Biochemist: The target is a TetR family transcriptional regulator from Streptomyces: MDDAWEGFCRYLEKLCQLQACDRAFNDLVSARLPLHVAGREMYERAKELCIQIMRNAQEQGVLRGDVTAQDIAFVIWSQAGIIRATRTIAPQAWRRHLHLMLDAFRTDGAHELPEPPLTSQQVDQTLVTLECTEEDCREQS

The starting design is a 65-residue minibinder: SIKEELEELIEEAREEFEEMVEKALKRSKNRAVRRRLLIYLLAVFRFFLAFLEVLLDILEDDEDD

In silico complex, binder last:
Amino acid sequence: MDDAWEGFCRYLEKLCQLQACDRAFNDLVSARLPLHVAGREMYERAKELCIQIMRNAQEQGVLRGDVTAQDIAFVIWSQAGIIRATRTIAPQAWRRHLHLMLDAFRTDGAHELPEPPLTSQQVDQTLVTLECTEEDCREQS
Amino acid sequence: SIKEELEELIEEAREEFEEMVEKALKRSKNRAVRRRLLIYLLAVFRFFLAFLEVLLDILEDDEDD
């Protein structure tokens, strides 16, 4: 608790470890499992806790100030793909990628990023698109 | 203590999860739909608990001096 960077790292490692150990959890956090109304409130509470850990590390100056919750979502989404692709070949490979991303999130050594982060509305639109099956979306486009 | 408060919050979350599961299962009689809903709700519960479990791990490290 005294080191917000340590808390941020432990939380992301915990989430990614759950992704590696639980297929349903991996599908939930990577938007492959549609959010059901019955669990929506608890899911939103979980997202708020993730944001709180990120913001606490930013307030201490250890996590770069230009990272948003949407960038954390990209880490989780990309980790989901790595975990699925390497599960039987190298089941711990996701740890290497995670630690590269953690190094990139430190304030020290950070350089200006191209492109702004996604807005909250753009994230919501992305989730709606991901919840459509490719077949459903193809018929409409 | 903070640790005891966190353990109580985890227990409260477990009770909320059990109530949510029971309520949701009453909405459907189809076995396959109920199974998928249970899997989904368990995943949501684990997502919520991940934060609290990290906090407990940190507090246990501090106590081990």
């Amino acid at each position: 608790m005294d080191d917000a960077w340590e808390g941020f790292c432990r939380y992301l490692e915990k989430l990614c470890q759950l992704q590696a150990c639980d297929r349903a959890f991996n599908d939930l956090v990577s938007a492959r499992l549609p959010l059901h109304v019955a669990g929506r409130e608890m899911y939103e509470r979980a997202k708020e806790l993730c944001i709180q850990i990120m913001r606490n590390a930013q307030e201490q100056g250890v996590l770069r100030g230009d990272v948003t919750a949407q960038d954390i979502a990209f880490v989780i989404w990309s980790q989901a793909g790595i975990i699925r692709a390497t599960r039987t070949i190298a089941p711990q490979a996701w740890r290497r990628h995670l630690h590269l991303m953690l190094d990139a999130f430190r304030t020290d050594g950070a350089h200006e990023l191209p492109e702004p982060p996604l807005t909250s509305q753009q994230v919501d639109q992305t989730l709606v698109t991901l919840e459509c099956t490719e077949e459903d979306c193809r018929e409409q486009s | 203590s903070i640790k005891e408060e966190l353990e109580e919050l985890i227990e409260e979350a477990r009770e909320e999860f059990e109530e949510m599961v029971e309520k949701a299962l009453k909405r459907s009689k189809n076995r396959a739909v109920r199974r998928r809903l249970l899997i989904y709700l368990l995943a949501v519960f684990r997502f919520f608990l991940a934060f609290l479990e990290v906090l407990l791990d940190i507090l246990e490290d501090d106590e081990d001096d």

How does it sit?

Structural biologist: All the complexes here are computer models, so both structures and binding outcomes are predicted rather than measured. The binder's second helix makes most of the contact, laying Val44, Phe47, Phe48 and Phe51 against a largely hydrophobic face of the target's helices, with salt bridges around the edges. Its Tyr40 reaches a target loop, and its first helix contributes Glu16 and Met20. This design is our reference until a candidate improves on it.

Biochemist: Binder Phe48 lies against target Met42, Arg45, Ala46 and Leu49. Evaluate phenylalanine 48 to tyrosine: a better, worse or equivalent predicted binder?

Structural biologist: A far better predicted binder, and the new reference. Tyr48 keeps those neighbours and hydrogen-bonds to target Arg45. The added hydroxyl probably suits a spot where hydrophobic surface meets a charged side chain.

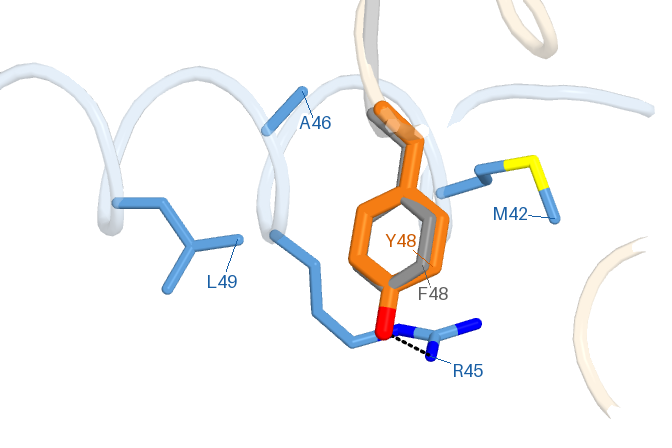
Phenylalanine 48 to tyrosine beside target Met42, Arg45, Ala46 and Leu49, with the old side chain gray, the new one orange and target residues blue. The close-ups each come from a single predicted structure, whose polar contacts are dashed; the discussion ignores those that don't recur across predictions.

Biochemist: Binder Arg36 has no lasting contact, while Tyr40 touches target Leu28, Leu35 and His36, hydrogen-bonding to the His36 backbone. Does arginine 36 to alanine with tyrosine 40 to valine raise, lower or preserve predicted binding?

Structural biologist: It lowers predicted binding sharply, and no reliable pose emerges. Valine may be too short to reach the loop, though either replacement could be responsible.

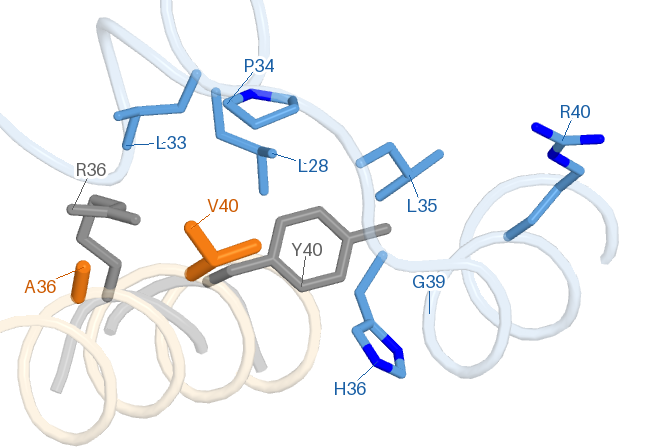
Tyrosine 40 to valine and arginine 36 to alanine, with target Leu28, Leu35 and His36.

Biochemist: Binder Asp57 only grazes target Arg10, and Asp62 has no regular partner. Is aspartate 57 to glutamate with aspartate 62 to arginine neutral for modelled binding?

Structural biologist: No, it's predicted to be beneficial, and both enter the reference. Glu57 forms a salt bridge with target Lys14, and Arg62 with target Asp3. The longer side chains seem to bring complementary charges within reach.

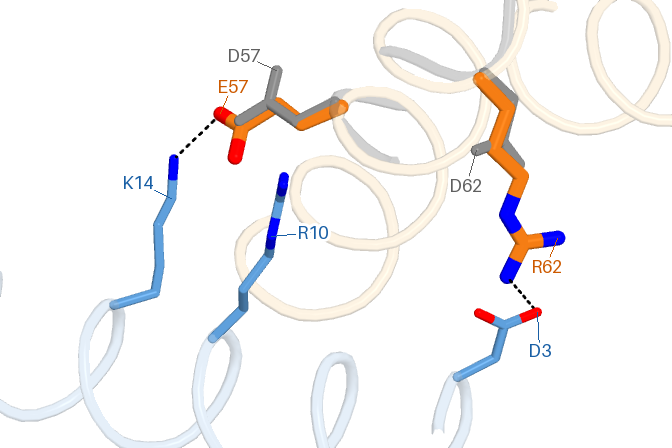
Aspartate 57 to glutamate and aspartate 62 to arginine, with target Asp3, Arg10 and Lys14.

Biochemist: Binder Arg46 pairs with target Asp22, and Phe51 touches target Tyr11, Leu49 and Ile53. Evaluate arginine 46 to lysine with phenylalanine 51 to leucine: better, worse or equivalent?

Structural biologist: A better predicted binder, so both carry forward. Lys46 keeps the salt bridge, while Leu51 nestles among target Tyr11, Leu15, Ala46, Leu49 and Cys50. Leucine may fit there more easily than a rigid ring, but its contribution isn't isolated.

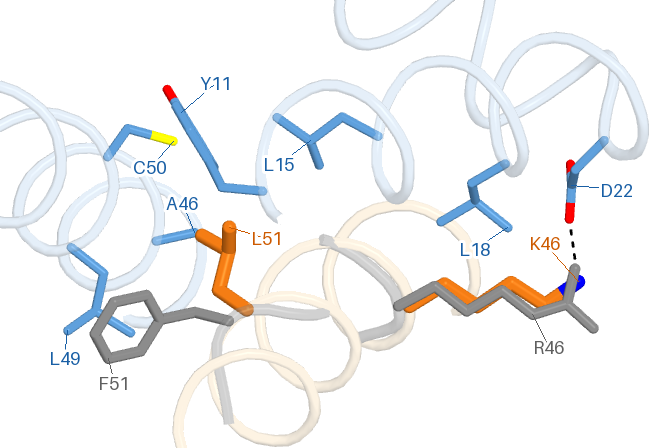
Arginine 46 to lysine and phenylalanine 51 to leucine, with target Tyr11, Leu15, Asp22 and Cys50.

Biochemist: Binder Arg27 just brushes target His36 and Val37. Does arginine 27 to glutamine raise, lower or preserve predicted binding?

Structural biologist: It preserves predicted binding, and the reference stays. Gln27 makes no persistent contact, suggesting that the arginine's light touch adds little.

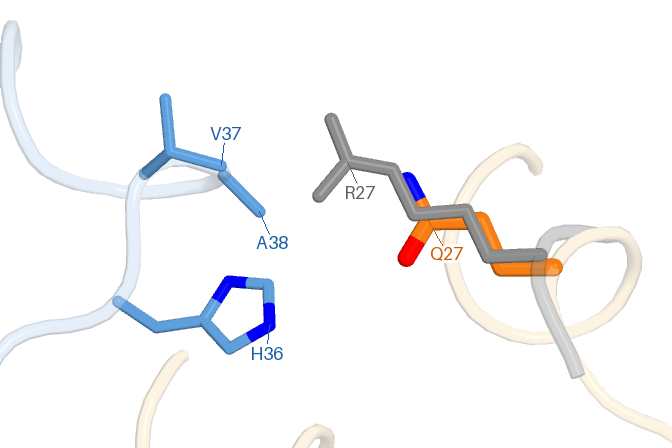
Arginine 27 to glutamine, with target His36, Val37 and Ala38.

Biochemist: Binder Glu16 touches target Met42 and pairs with target Arg45, close to the target's like-charged Glu41. Is glutamate 16 to isoleucine with arginine 27 to glycine neutral?

Structural biologist: No, it's predicted to be very detrimental. Ile16 still touches target Met42, but binder Glu12 takes over the pairing with target Arg45. Losing the original bridge may be costly, and glycine may loosen the first helix.

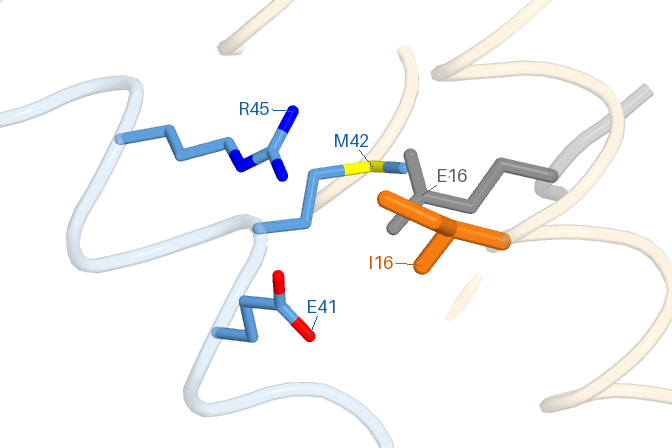
Glutamate 16 to isoleucine, with target Glu41, Met42 and Arg45.

Biochemist: Binder Lys46 has that salt bridge to target Asp22. Evaluate lysine 46 to alanine: better, worse or equivalent?

Structural biologist: A far worse predicted binder, with no dependable placement. This replacement comes alone, so the charge pair is probably an important anchor.

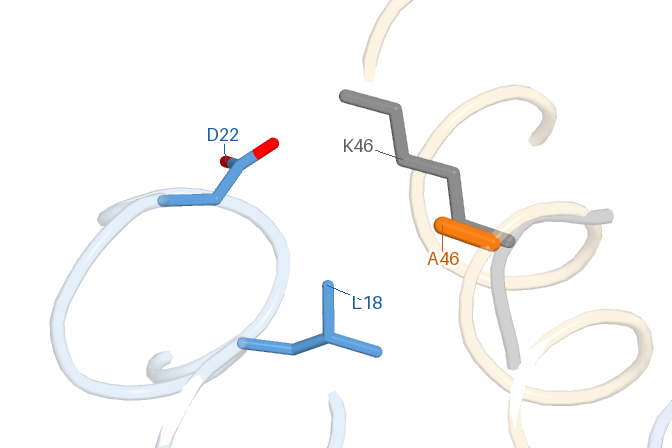
Lysine 46 to alanine, with target Leu18 and Asp22.

Biochemist: Binder Leu52 rests on target Leu49, and Glu57 pairs with target Lys14. Does leucine 52 to aspartate with glutamate 57 to isoleucine raise, lower or preserve computed binding?

Structural biologist: It lowers computed binding greatly, leaving the pose uncertain. Putting a charge beside a hydrophobic residue and removing a salt bridge are both plausible causes.

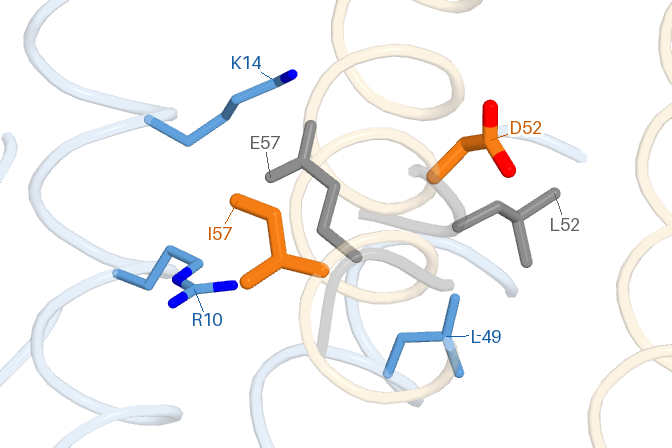
Leucine 52 to aspartate and glutamate 57 to isoleucine, overlaid on the earlier pose, with target Arg10, Lys14 and Leu49.

Biochemist: Binder Ala24 has no stable contact, and Tyr40 lies against target Leu28, Leu33, Leu35 and His36. Is alanine 24 to glutamate with tyrosine 40 to glutamine neutral?

Structural biologist: No, it's predicted to be beneficial, and this becomes the reference. Binder Glu24 and Met20 now meet target Ala38. Gln40 touches target Leu33 and His36, and its backbone hydrogen bond goes to target Pro34 instead of His36. Glutamine apparently holds the loop without a ring, though the gain could come from either replacement.

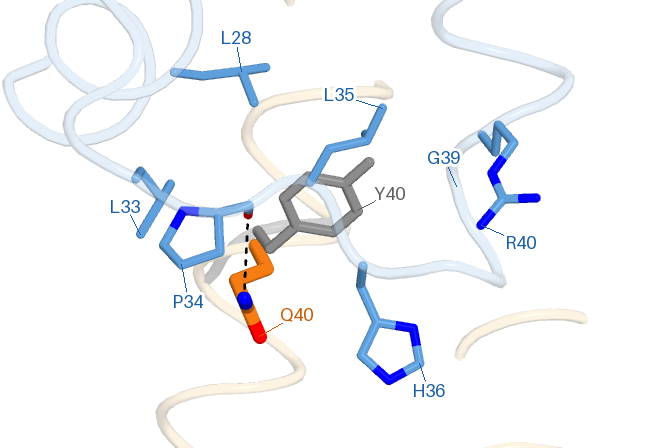
Tyrosine 40 to glutamine, with target Leu33, Pro34 and His36.

Biochemist: Binder Ala32 lacks a target partner, while Phe47 sits among target Leu15, Phe25, Tyr43, Ala46 and Cys50. Evaluate alanine 32 to arginine with phenylalanine 47 to glutamine.

Structural biologist: A much worse predicted binder. Arg32 finds no partner either, and Gln47 retains only target Phe25 and Ala46. A smaller, polar side chain likely suits this hydrophobic pocket poorly.

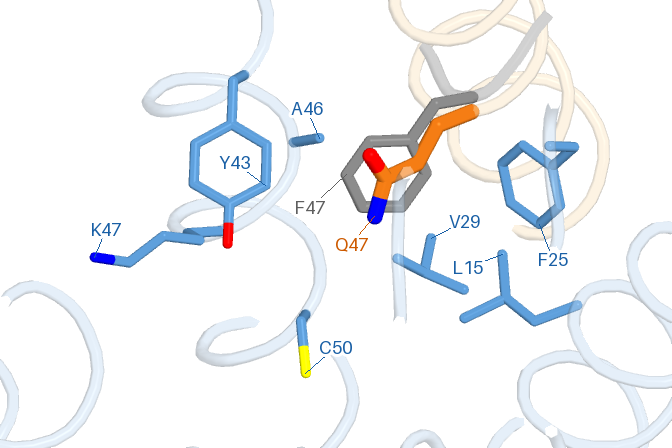
Phenylalanine 47 to glutamine, with target Leu15, Phe25, Tyr43, Ala46 and Cys50.

Biochemist: Binder Leu41 leans on target His36 and Ala38. Does leucine 41 to histidine raise, lower or preserve expected binding?

Structural biologist: It lowers expected binding steeply, with no trustworthy pose. A polar ring may fit badly where leucine lies against the target.

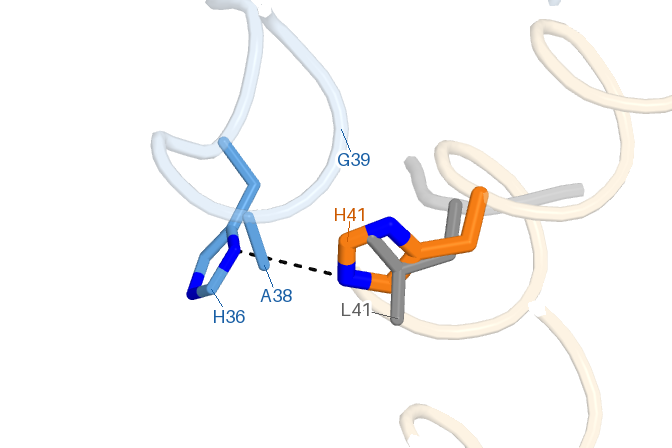
Leucine 41 to histidine, with target His36, Ala38 and Gly39.

Biochemist: One turn along from that leucine, binder Phe45 touches target Met42. Is leucine 41 to phenylalanine with phenylalanine 45 to isoleucine neutral?

Structural biologist: No, it's predicted to be highly detrimental, and the binder can't be placed with confidence. Both positions remain hydrophobic, so shape probably matters at one or both.

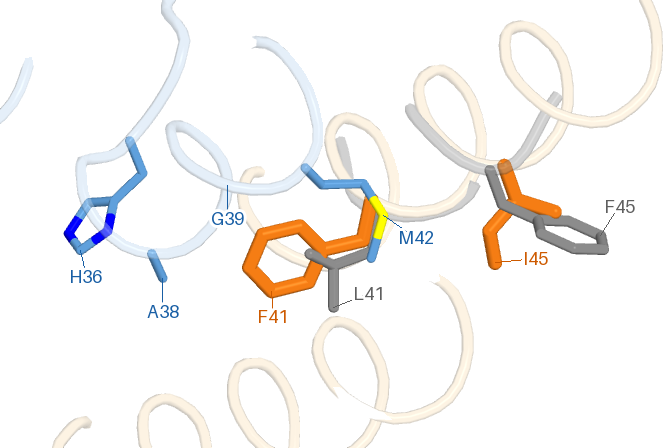
Leucine 41 to phenylalanine and phenylalanine 45 to isoleucine, with target His36, Ala38 and Met42.

Biochemist: Binder Glu24 touches target Ala38, and Phe47 fills its pocket. Evaluate glutamate 24 to valine with phenylalanine 47 to leucine: better, worse or equivalent?

Structural biologist: A far worse predicted binder. Leu47 misses target Leu15 and Cys50, and neither Val24 nor binder Met20 holds target Ala38. An underfilled pocket and a looser first helix may both contribute.

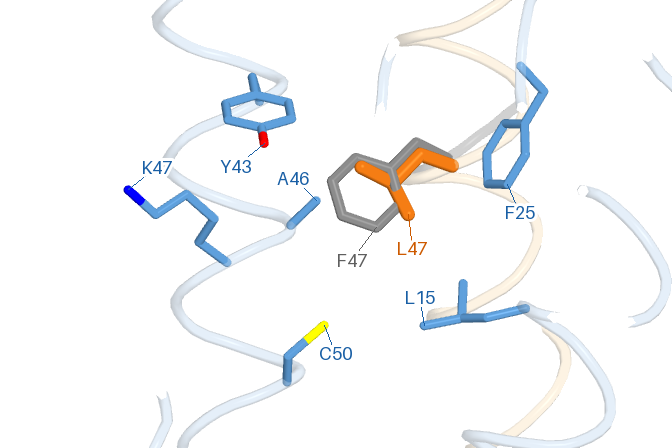
Phenylalanine 47 to leucine, with target Leu15, Phe25, Tyr43 and Cys50.

Biochemist: Binder Gln40 holds the target loop at Leu33, Pro34 and His36, with Glu24 on target Ala38. Does glutamate 24 to isoleucine with glutamine 40 to histidine raise, lower or preserve predicted binding?

Structural biologist: It lowers predicted binding. His40 adds target Leu35 and a hydrogen bond to the target's His36 backbone, but binder Ile24 and Met20 miss target Ala38, and binder Ala43 leaves target Leu28. Those losses may outweigh the extra loop contacts.

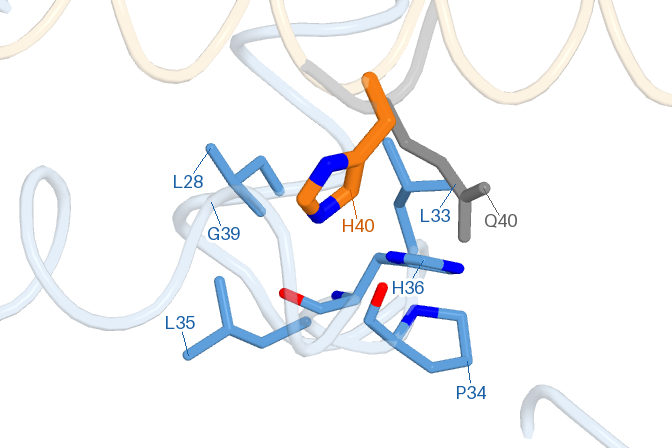
Glutamine 40 to histidine, with target Leu33, Pro34, Leu35 and His36.

Biochemist: Binder Glu16 and Lys46 pair with target Arg45 and Asp22, respectively. Is glutamate 16 to aspartate with lysine 46 to aspartate neutral?

Structural biologist: No, it's predicted to be strongly detrimental. Asp16 scarcely reaches target Met42 and Arg45. Asp46 touches target Leu18 but sits near target Asp22, probably turning attraction into repulsion.

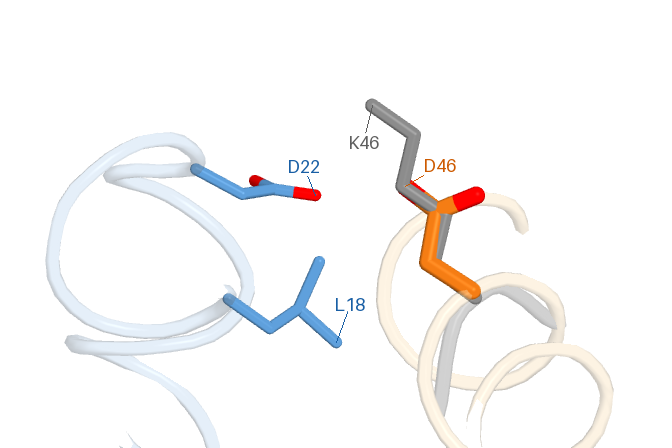
Lysine 46 to aspartate, with target Leu18 and Asp22.

Biochemist: Binder Met20 rests on target Ala38, and Phe47 occupies the pocket by target Phe25. Evaluate methionine 20 to leucine with phenylalanine 47 to methionine.

Structural biologist: A much worse predicted binder. Leu20 only skims target Ala38, and Met47 loses target Leu15 and Cys50, as glutamine and leucine do. That suggests the pocket favors the ring's bulk, although each of those candidates carries a second replacement.

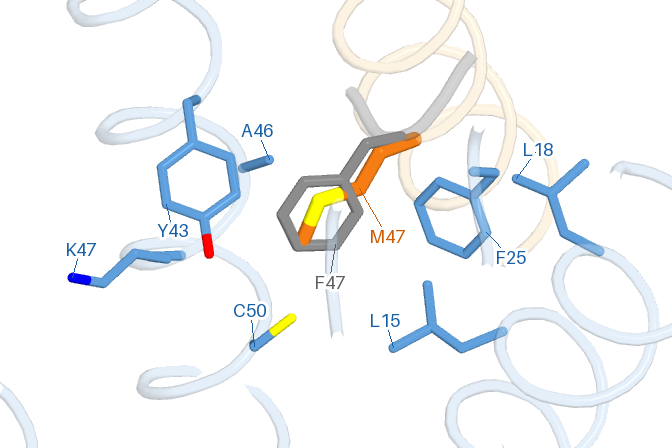
Phenylalanine 47 to methionine, with target Leu15, Phe25, Tyr43 and Cys50.

Biochemist: Binder Val54 touches target Tyr11 and Lys14, and Glu16 meets target Met42 and Arg45. Does glutamate 16 to aspartate with valine 54 to leucine raise, lower or preserve modelled binding?

Structural biologist: It preserves modelled binding, so the reference stands. Asp16 bridges to target Arg45 here, and Leu54 adds target Arg10, while binder Glu53 loses its bridge to target Lys14. Gains and losses may cancel. Since Asp16 can be tolerated, Asp46 looks the likelier culprit in their earlier pairing.

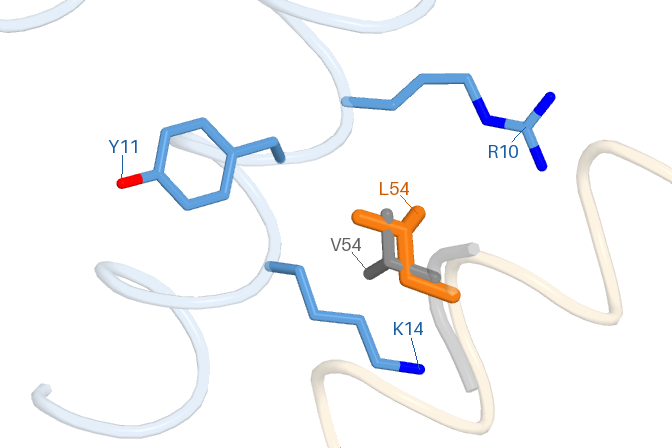
Valine 54 to leucine, with target Arg10, Tyr11 and Lys14.

Biochemist: Binder Ala50 touches target Lys14, and binder Glu53 pairs with that same lysine. Is alanine 50 to glutamine with glutamate 53 to alanine neutral?

Structural biologist: No, it's predicted to be very detrimental. Gln50 reaches target Leu18 and Phe25 and hydrogen-bonds to target Asp22, while Ala53 loses contact. The binder shifts, and its Glu16 and Met20 lose their partners. Crowding at position 50, the missing charge, or both could explain it.

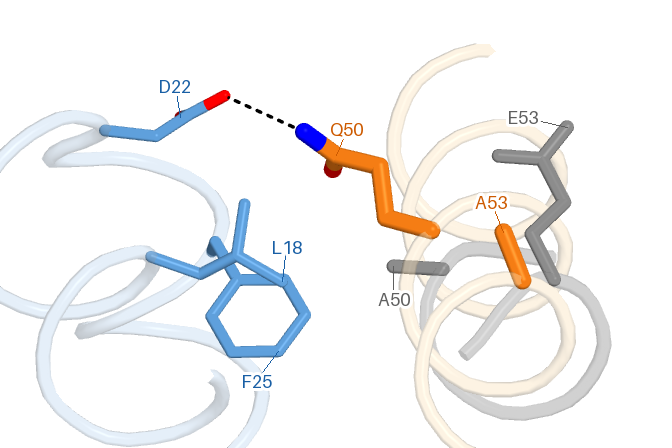
Alanine 50 to glutamine and glutamate 53 to alanine, with the old binder overlaid on the new pose beside target Leu18, Asp22 and Phe25.

Biochemist: Binder Glu22 has no consistent target contact. Evaluate glutamate 22 to alanine: better, worse or equivalent?

Structural biologist: Equivalent in predicted binding, and it isn't kept. Ala22 also stays off the target, which probably explains the tolerance, although binder Gln40 loses its hydrogen bond to target Pro34.

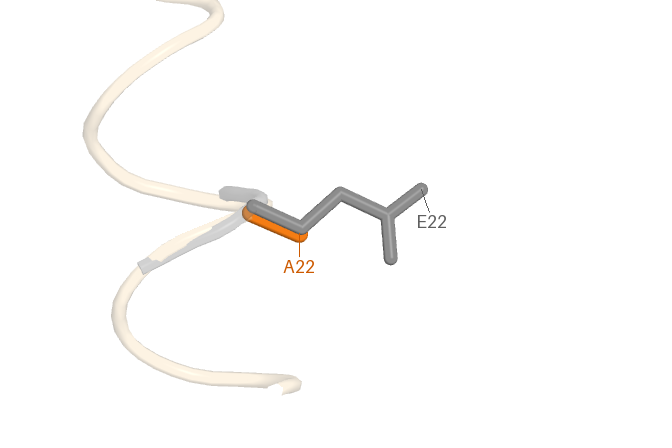
Glutamate 22 to alanine, with no target residue near enough to draw.

Biochemist: Which design comes out best overall?

Structural biologist: The reference carrying Glu24, Gln40, Lys46, Tyr48, Leu51, Glu57 and Arg62. It is predicted to bind far better than the start, with a confidently modelled interface. Its sequence is: SIKEELEELIEEAREEFEEMVEKELKRSKNRAVRRRLLIQLLAVFKFYLALLEVLLEILEDREDD

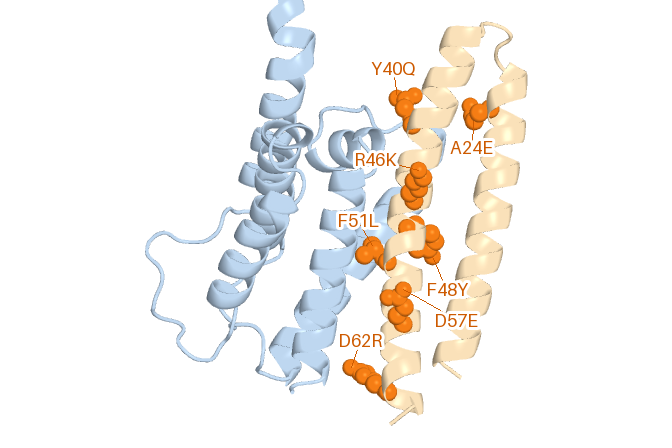
The whole final complex, with the target pale blue, the binder pale orange and side chains that differ from the start as orange spheres.

Biochemist: So what does this target want from a binder?

Structural biologist: The predictions favor a well-fitted hydrophobic face on the binder's second helix: leucine at 41, phenylalanine at 47, leucine at 51 and probably something small at 50, alongside Val44 and Phe45. Tyrosine at 48 is the one gain traceable to a single replacement, though its hydrogen bond doesn't persist in the final model and may not be the whole explanation.

Around that face they favor complementary charges: positive at binder 46 for target Asp22 and at 62 for target Asp3, negative at 16 for target Arg45 and at 53 and 57 for target Lys14. Of these, only 46 is tested alone. Near the target loop, they favor glutamine at binder 40, able to hydrogen-bond to the backbone, together with Met20 and Glu24 against target Ala38.

They argue against removing or reversing the charge at binder 46 and against histidine at 41. From paired replacements, they also caution against giving up the ring at 47, valine at 40 and a charge at 52. An extra hydrogen bond offers no assured predicted gain when packing elsewhere is lost.